Designing a nanobody against ribosomal protein bL17m

The target is large ribosomal subunit protein bL17m from Geodia barretti.

Target sequence: MRHGWKFRRLGRDTVHRRALLKNLATALIKHERIVTTLAKAKELRRVGDKMITLGKRNTPGSRAEAECWMREHSLVPKLFGELSLRYEGRAGGYTRLLHIPNRVGDNAKMAVVELVDNS

Starting nanobody, numbered sequentially along the chain: QVQLVESGGGLVQAGDSLRLSCAASGRTSEILAMAWFRQAPGKEREFVAAINSVLRSTYYADSVRGRFTISKDNAKNTVNLRMNSLKSEDTAIYYCAATTMAIIDGYARRELYNYWGQGTQVTVSS

Predicted structure:
């Protein structure tokens, strides 16, 4: 019986990765521009766009989901107020990723993730 | 605008301890991380330690781990570097650095720090 093998593949690394993504999403919404590795930045882009979409949808369900993601309670009003209004006229693509040139000997590629300027 | 002033450098013997301080002034509420770098003659400026308020964490270069401790006094806007068990290879000009960027990764990259102090000399004699 293999039930233990498949169910345990979502172990500690998955829990750590989700916790990391919550921290990254919180930092992105708070500071609107963050520096991290390219691998983390790619994942954060998707989560960041989702956060803005939740704010624009503005339902009890979308608010509950946003509350699960944000480590700081004060950022939920930002998602549903300031940011929702900022991106009201934009259909998607609320984040962008900018590569940072690597130096010789660098181990990991770096990137900036930022909220796009919708002015 | 942020100004950084280092103090506490000097001449010590190998095995001694020394404490460096970095006082930040100006628009210090925008600072998201502070770090120490050092530069020996003829070498590039290298990372020593960082303290990050975004992640509430500290980081150390391998060459100083276990010997140096970085800490921050938020009331005084001061970052300290306590250096124990000093070696001759620790001889360098020590620079305080700060950034207003939310750095999640890459604390050792000097390009990410946009404010720098004038430096303080630490000399460790054998």
């Amino acid at each position: 019986m293999r039930h233990g093998w498949k169910f345990r593949r979502l172990g500690r690394d998955t829990v750590h990765r989700r916790a990391l993504l919550k921290n990254l999403a919180t930092a992105l919404i708070k500071h609107e521009r963050i520096v991290t590795t390219l691998a983390k930045a790619k994942e954060l882009r998707r989560v960041g766009d989702k956060m803005i979409t939740l704010g624009k949808r503005n339902t009890p369900g979308s608010r509950a989901e946003a509350e699960c993601w944000m480590r700081e309670h004060s950022l939920v009003p930002k998602l549903f107020g300031e940011l929702s209004l900022r991106y009201e006229g934009r259909a998607g693509g609320y984040t962008r990723l900018l590569h940072i040139p690597n130096r010789v000997g660098d181990n990991a590629k770096m990137a900036v993730v930022e909220l796009v300027d919708n002015s | 605008q942020v100004q950084l002033v280092e103090s506490g450098g000097g001449l010590v013997q190998a095995g001694d301890s020394l404490r460096l301080s970095c006082a930040a002034s100006g628009r210090t509420s925008e600072i998201l991380a502070m770090a120490w770098f050092r530069q020996a003659p003829g070498k590039e400026r290298e990372f020593v330690a960082a303290i990050n308020s975004v992640l509430r964490s500290t980081y150390y270069a391998d060459s100083v781990r276990g010997r140096f401790t970085i800490s921050k006094d938020n009331a005084k806007n001061t970052v300290n570097l306590r250096m124990n068990s000093l070696k001759s290879e620790d001889t360098a000009i020590y620079y305080c650095a700060a950034t207003t960027m939310a750095i999640i990764d890459g604390y050792a990259r000097r390009e990410l720090y946009n404010y720098w102090g004038q430096g303080t000399q630490v000399t460790v004699s054998s």

Every structure here is computed, and every verdict on binding is a prediction drawn from a modelled interface, not a measurement.

1. The first mutant combines D105N and R109H in the binder's CDR3 loop. Asp105 hydrogen-bonds to target Val35 and Thr36, touches Thr37 and forms a salt bridge with Lys40; Arg109 pairs with target Asp106 and the Ala108 backbone. Which is predicted to bind more tightly, the mutant or the starting design? Result: The starting design, by far, so it remains the incumbent, or best so far. The mutant has no reliable pose. Losing both salt bridges could explain this, though neither mutation is isolated.

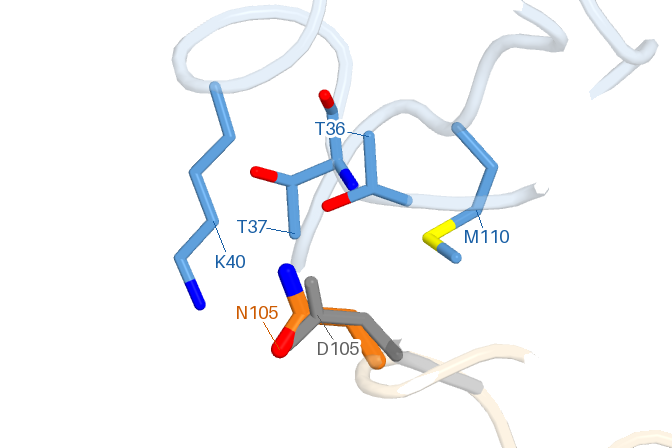
D105N laid onto the earlier pose, with the old side chain gray, the new one orange, and target Thr36, Thr37, Lys40 and Met110 blue. Here and below, any dashes link polar atoms that lie close in one sampled model; the text goes by what most predictions agree on, which may be fewer bonds.

2. L32T changes a CDR1 leucine that rests against His31 in a target helix. What does it do to the predicted strength of the complex? Result: It weakens it greatly, and the incumbent stays. No convincing pose emerges, perhaps because the shorter, more polar threonine covers the histidine ring poorly.

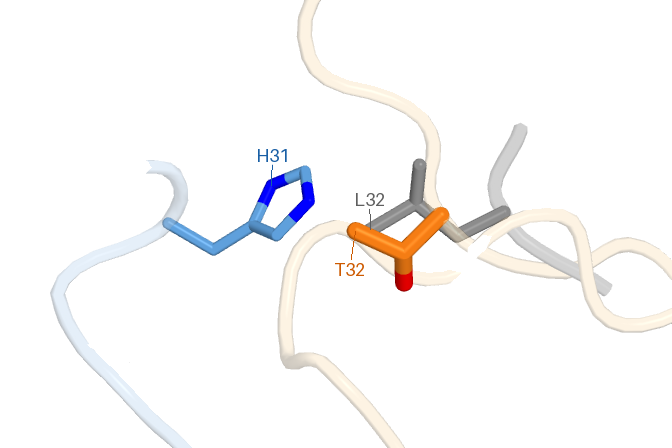
L32T beside target His31.

3. I104L and G106F both lie in CDR3. Ile104 packs against target Leu24, Ile34 and Thr36 and bonds to the Val35 backbone, while Gly106 grazes target Met110. Is this mutant predicted to improve on the incumbent? Result: No, it is a large step backward and cannot be placed with confidence. Leucine's different branching may fit the hydrophobic patch badly, or phenylalanine may crowd the loop.

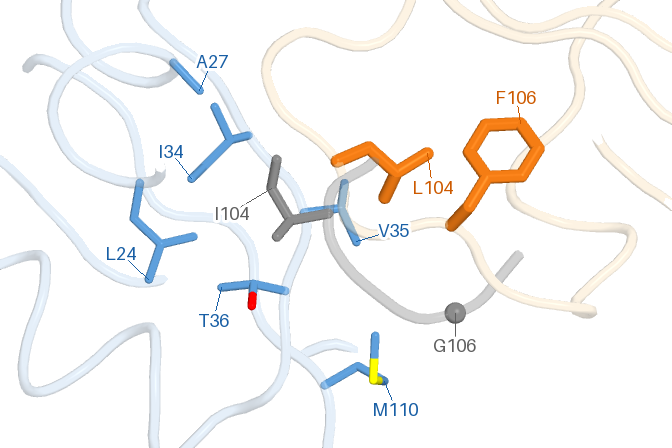
I104L and G106F laid onto the earlier pose, with target Leu24, Ala27, Ile34, Val35, Thr36 and Met110.

4. L32M alters the binder's contact with target His31, and D105E lengthens the acid that meets target Thr36, Thr37 and Lys40. Which word fits the predicted binding, stronger or weaker? Result: Much weaker, with no dependable pose. Glutamate keeps the charge and methionine stays hydrophobic, which suggests that shape or reach matters at one or both positions.

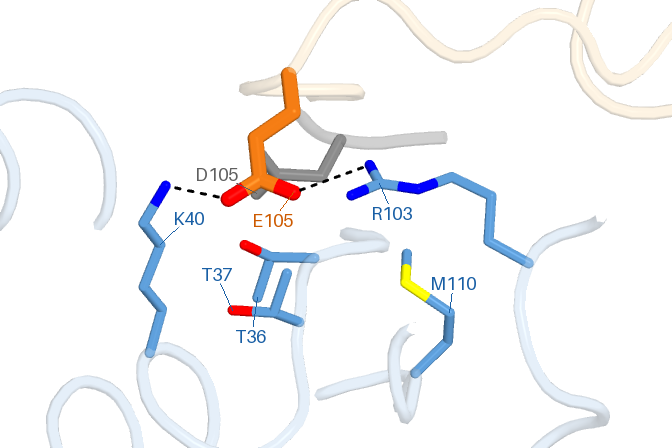
D105E with target Thr36, Thr37, Lys40, Arg103 and Met110.

5. A102G removes the methyl group of a CDR3 alanine that nestles against target His31 and Ile34 and shares a backbone hydrogen bond with Val35. Is predicted binding gained or reduced? Result: Sharply reduced, and the binder's placement becomes uncertain. Glycine probably sacrifices packing and loosens a segment that pairs with the target strand.

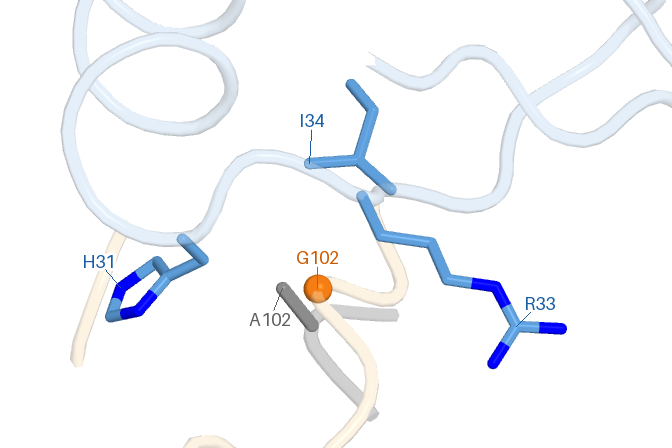
A102G with target His31, Arg33 and Ile34.

6. R109Y replaces the CDR3 arginine paired with target Asp106, and L112E replaces a leucine lying against target Val35. Can this mutant be ordered with no expected loss of binding? Result: No, predicted binding drops steeply, leaving no trustworthy pose. The missing salt bridge, a charge beside the hydrophobic valine, or both may be responsible.

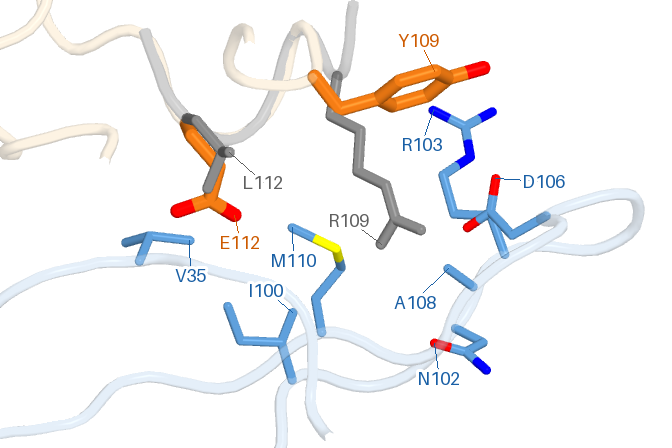
R109Y and L112E laid onto the earlier pose, with target residues including Val35, Arg103 and Asp106.

7. G106L enlarges the CDR3 glycine that brushes target Met110, and R110W removes a positive charge close to target Arg103. Which is predicted to bind more tightly, mutant or incumbent? Result: The incumbent, by a wide margin. The mutant finds no clear pose, so any relief of charge repulsion seems to be outweighed, possibly by the added bulk.

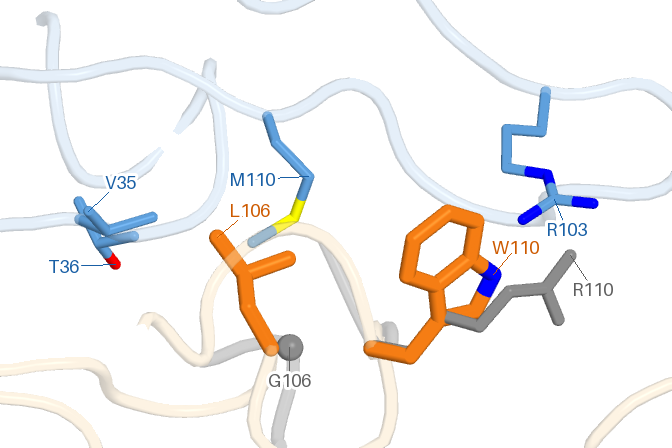
G106L and R110W laid onto the earlier pose, with target Val35, Thr36, Arg103 and Met110.

8. R109D and R110P replace two CDR3 arginines, the first paired with target Asp106 and the second near target Arg103. What do they do to the modelled strength of the complex? Result: They weaken it severely, and the starting design still stands. There is no reliable pose to inspect, but the new aspartate could repel target Asp106, and proline's share is unknown.

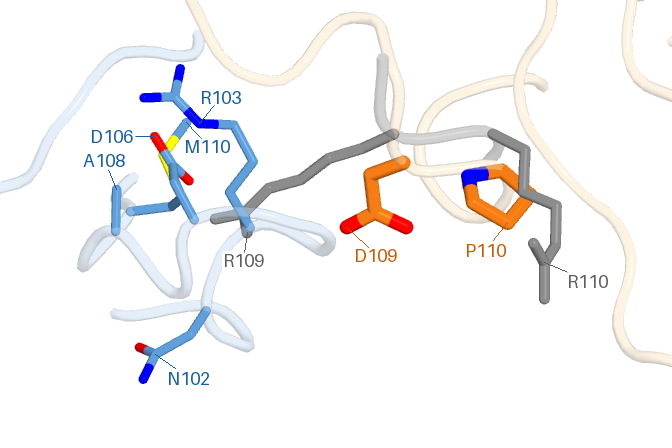
R109D and R110P with target Asn102, Arg103, Asp106, Ala108 and Met110.

9. I103L reshapes a CDR3 residue that only skims target Val35, and R110K swaps the arginine near target Arg103 for lysine. Is the mutant predicted to be an improvement? Result: Yes, and both mutations enter the new incumbent. Leu103 now packs against target Val35, while Lys110 has no lasting target contact. Better hydrophobic fit and less repulsion are both plausible, and this mutant cannot separate them.

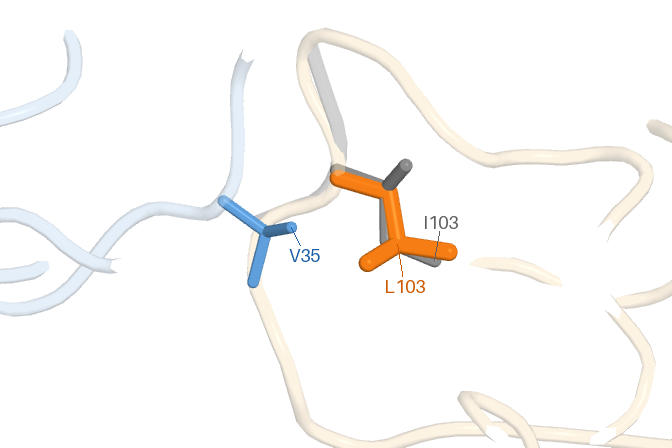
I103L beside target Val35.

10. V54A trims a CDR2 valine resting on target His31. R109T replaces the arginine that contacts target Asp106, Ala108 and, in this incumbent, Met110. Is predicted binding stronger or weaker? Result: Far weaker, so neither mutation is kept. Ala54 hardly reaches target His31, Thr109 only grazes target Arg103 and Val104, and binder Glu111 loses its salt bridge to target Arg103. Both shorter side chains appear to give up contacts without making useful replacements.

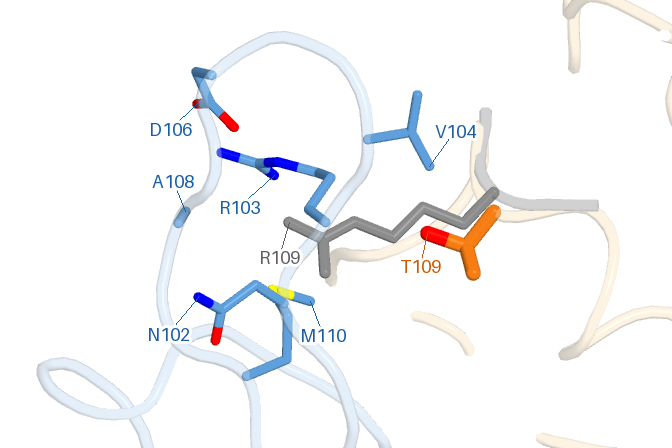
R109T with target residues including Arg103, Val104, Asp106 and Met110.

11. Y107M exchanges a CDR3 tyrosine that has no persistent contact with the target. Is modelled binding gained or reduced? Result: Gained, and this mutant becomes the incumbent. Met107 makes no persistent contact either, so its contacts do not explain the gain.

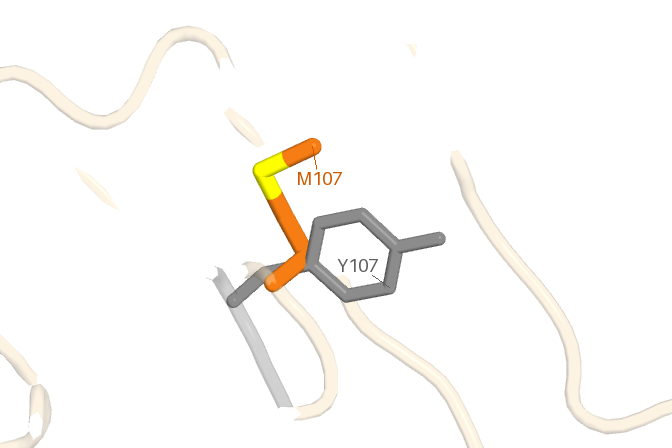
Y107M, with no target residue close enough to be drawn.

12. K110P changes a CDR3 lysine with no settled target partner, and E111I removes the glutamate that forms a salt bridge with target Arg103. Can this mutant be ordered with no expected loss of binding? Result: Yes, binding is predicted to hold about steady, though the incumbent stays. Pro110 brushes target Arg103, Ile111 brushes target Ile100, and binder Asp105 stops packing against target Lys40. The Glu111 salt bridge appears dispensable here.

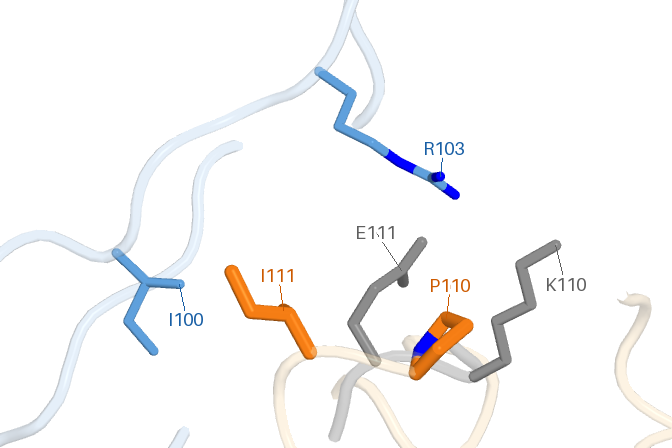
E111I and K110P with target Ile100 and Arg103.

13. R109Q is paired with E111I. In the incumbent, Arg109 now only skims target Pro101, Asn102, Asn107, Ala108 and Met110, while Glu111 pairs with target Arg103. Which is predicted to bind more tightly, mutant or incumbent? Result: The mutant, which takes over as incumbent. Gln109 hydrogen-bonds to the backbone of target Pro101 and Asn102, and Ile111 packs against that proline. Elsewhere, binder Met101 gains packing with target Arg33 and Val112, binder Ala102 adds a backbone bond to target Arg33, and binder Ile104 loses its packing with target Thr36. An amide and a hydrophobic neighbour seem to suit this target loop, but neither mutation is tested alone.

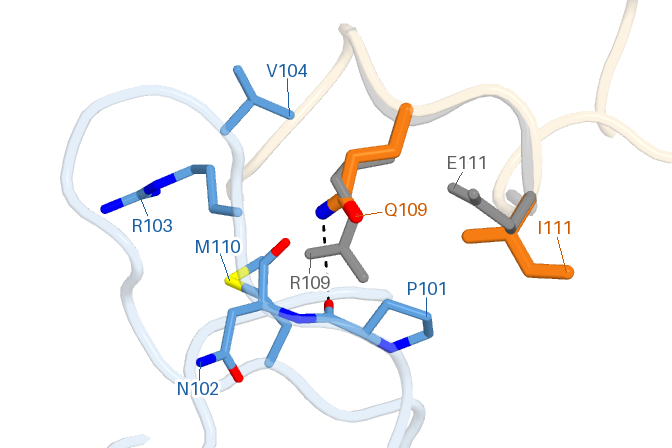
R109Q and E111I, with the old binder laid onto the new pose, near target Pro101, Asn102, Arg103, Val104 and Met110.

14. G106F, now alone, replaces the CDR3 glycine that lightly touches target Arg103 and Met110. What does it do to the predicted strength of the complex? Result: It weakens it drastically and is dropped. No credible pose is found. As with the earlier phenylalanine and leucine mutants at this position, the loop may lack room for a large side chain or need a backbone shape that favors glycine.

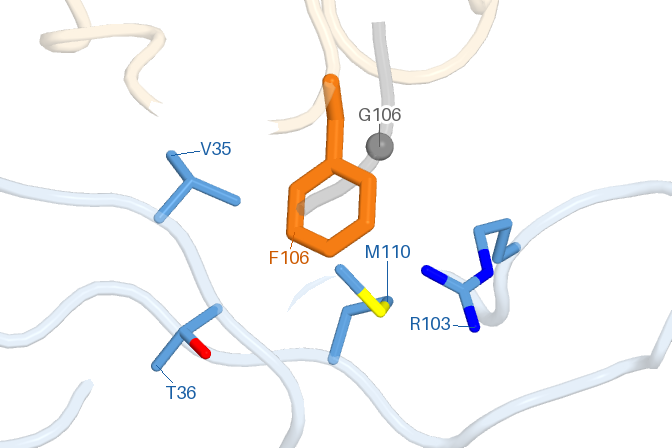
G106F with target Val35, Thr36, Arg103 and Met110.

15. K110P, by itself, replaces the CDR3 lysine that still has no stable target contact. Is it predicted to improve on the incumbent? Result: No, the two are roughly equal, and the incumbent stays. Pro110 also lacks a stable contact. This tolerance hints that R109D was the greater problem in mutant 8, although the surrounding sequence differs.

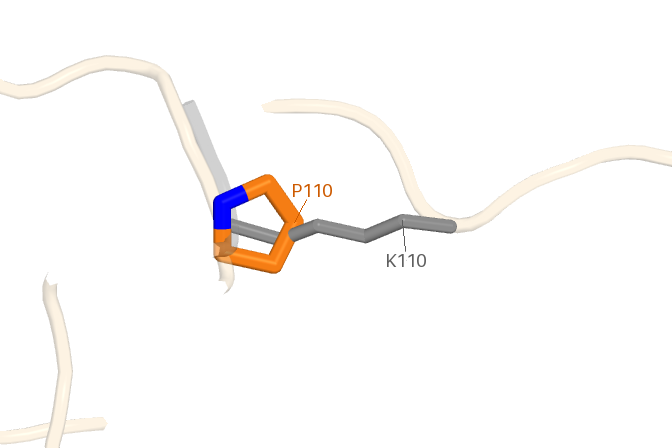
K110P, with no target residue near enough to be shown.

The best design overall is mutant 13, which carries I103L, Y107M, R109Q, R110K and E111I. It is predicted to bind far better than the starting nanobody, and its interface is modelled with moderate confidence.

Final sequence: QVQLVESGGGLVQAGDSLRLSCAASGRTSEILAMAWFRQAPGKEREFVAAINSVLRSTYYADSVRGRFTISKDNAKNTVNLRMNSLKSEDTAIYYCAATTMALIDGMAQKILYNYWGQGTQVTVSS

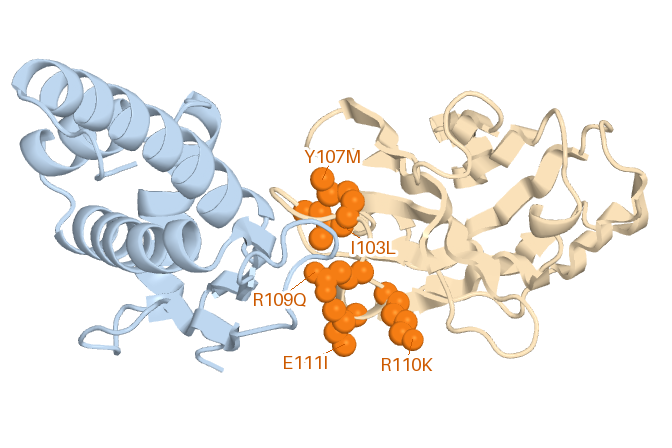
The whole final complex, with the target pale blue, the binder pale orange and the side chains that differ from the start as orange spheres.

The predictions favor a binder whose CDR3 backbone pairs with the target strand at Arg33 and Val35, through binder Ala102, Ile104 and Asp105. Hydrophobic side chains surround this pairing: binder Met101, Leu103 and Leu112 cover target Val35, while binder Ala102 and Ile104 meet target Ile34. Binder Leu32 and Val54 supply nonpolar packing against target His31, and the short acid Asp105 engages target Thr36 and Lys40. At the target loop around Pro101, the favored combination is a neutral hydrogen-bonding glutamine at binder position 109 and a hydrophobic isoleucine at 111. Methionine is preferred to tyrosine at binder position 107 for no evident reason, and 110 accepts lysine or proline.

The clearest things to avoid in the binder, each tested alone, are threonine at 32, glycine at 102 and phenylalanine at 106. The predictions also caution against changing binder Val54, Ile104, Asp105 or Leu112, though that evidence comes only from paired mutations.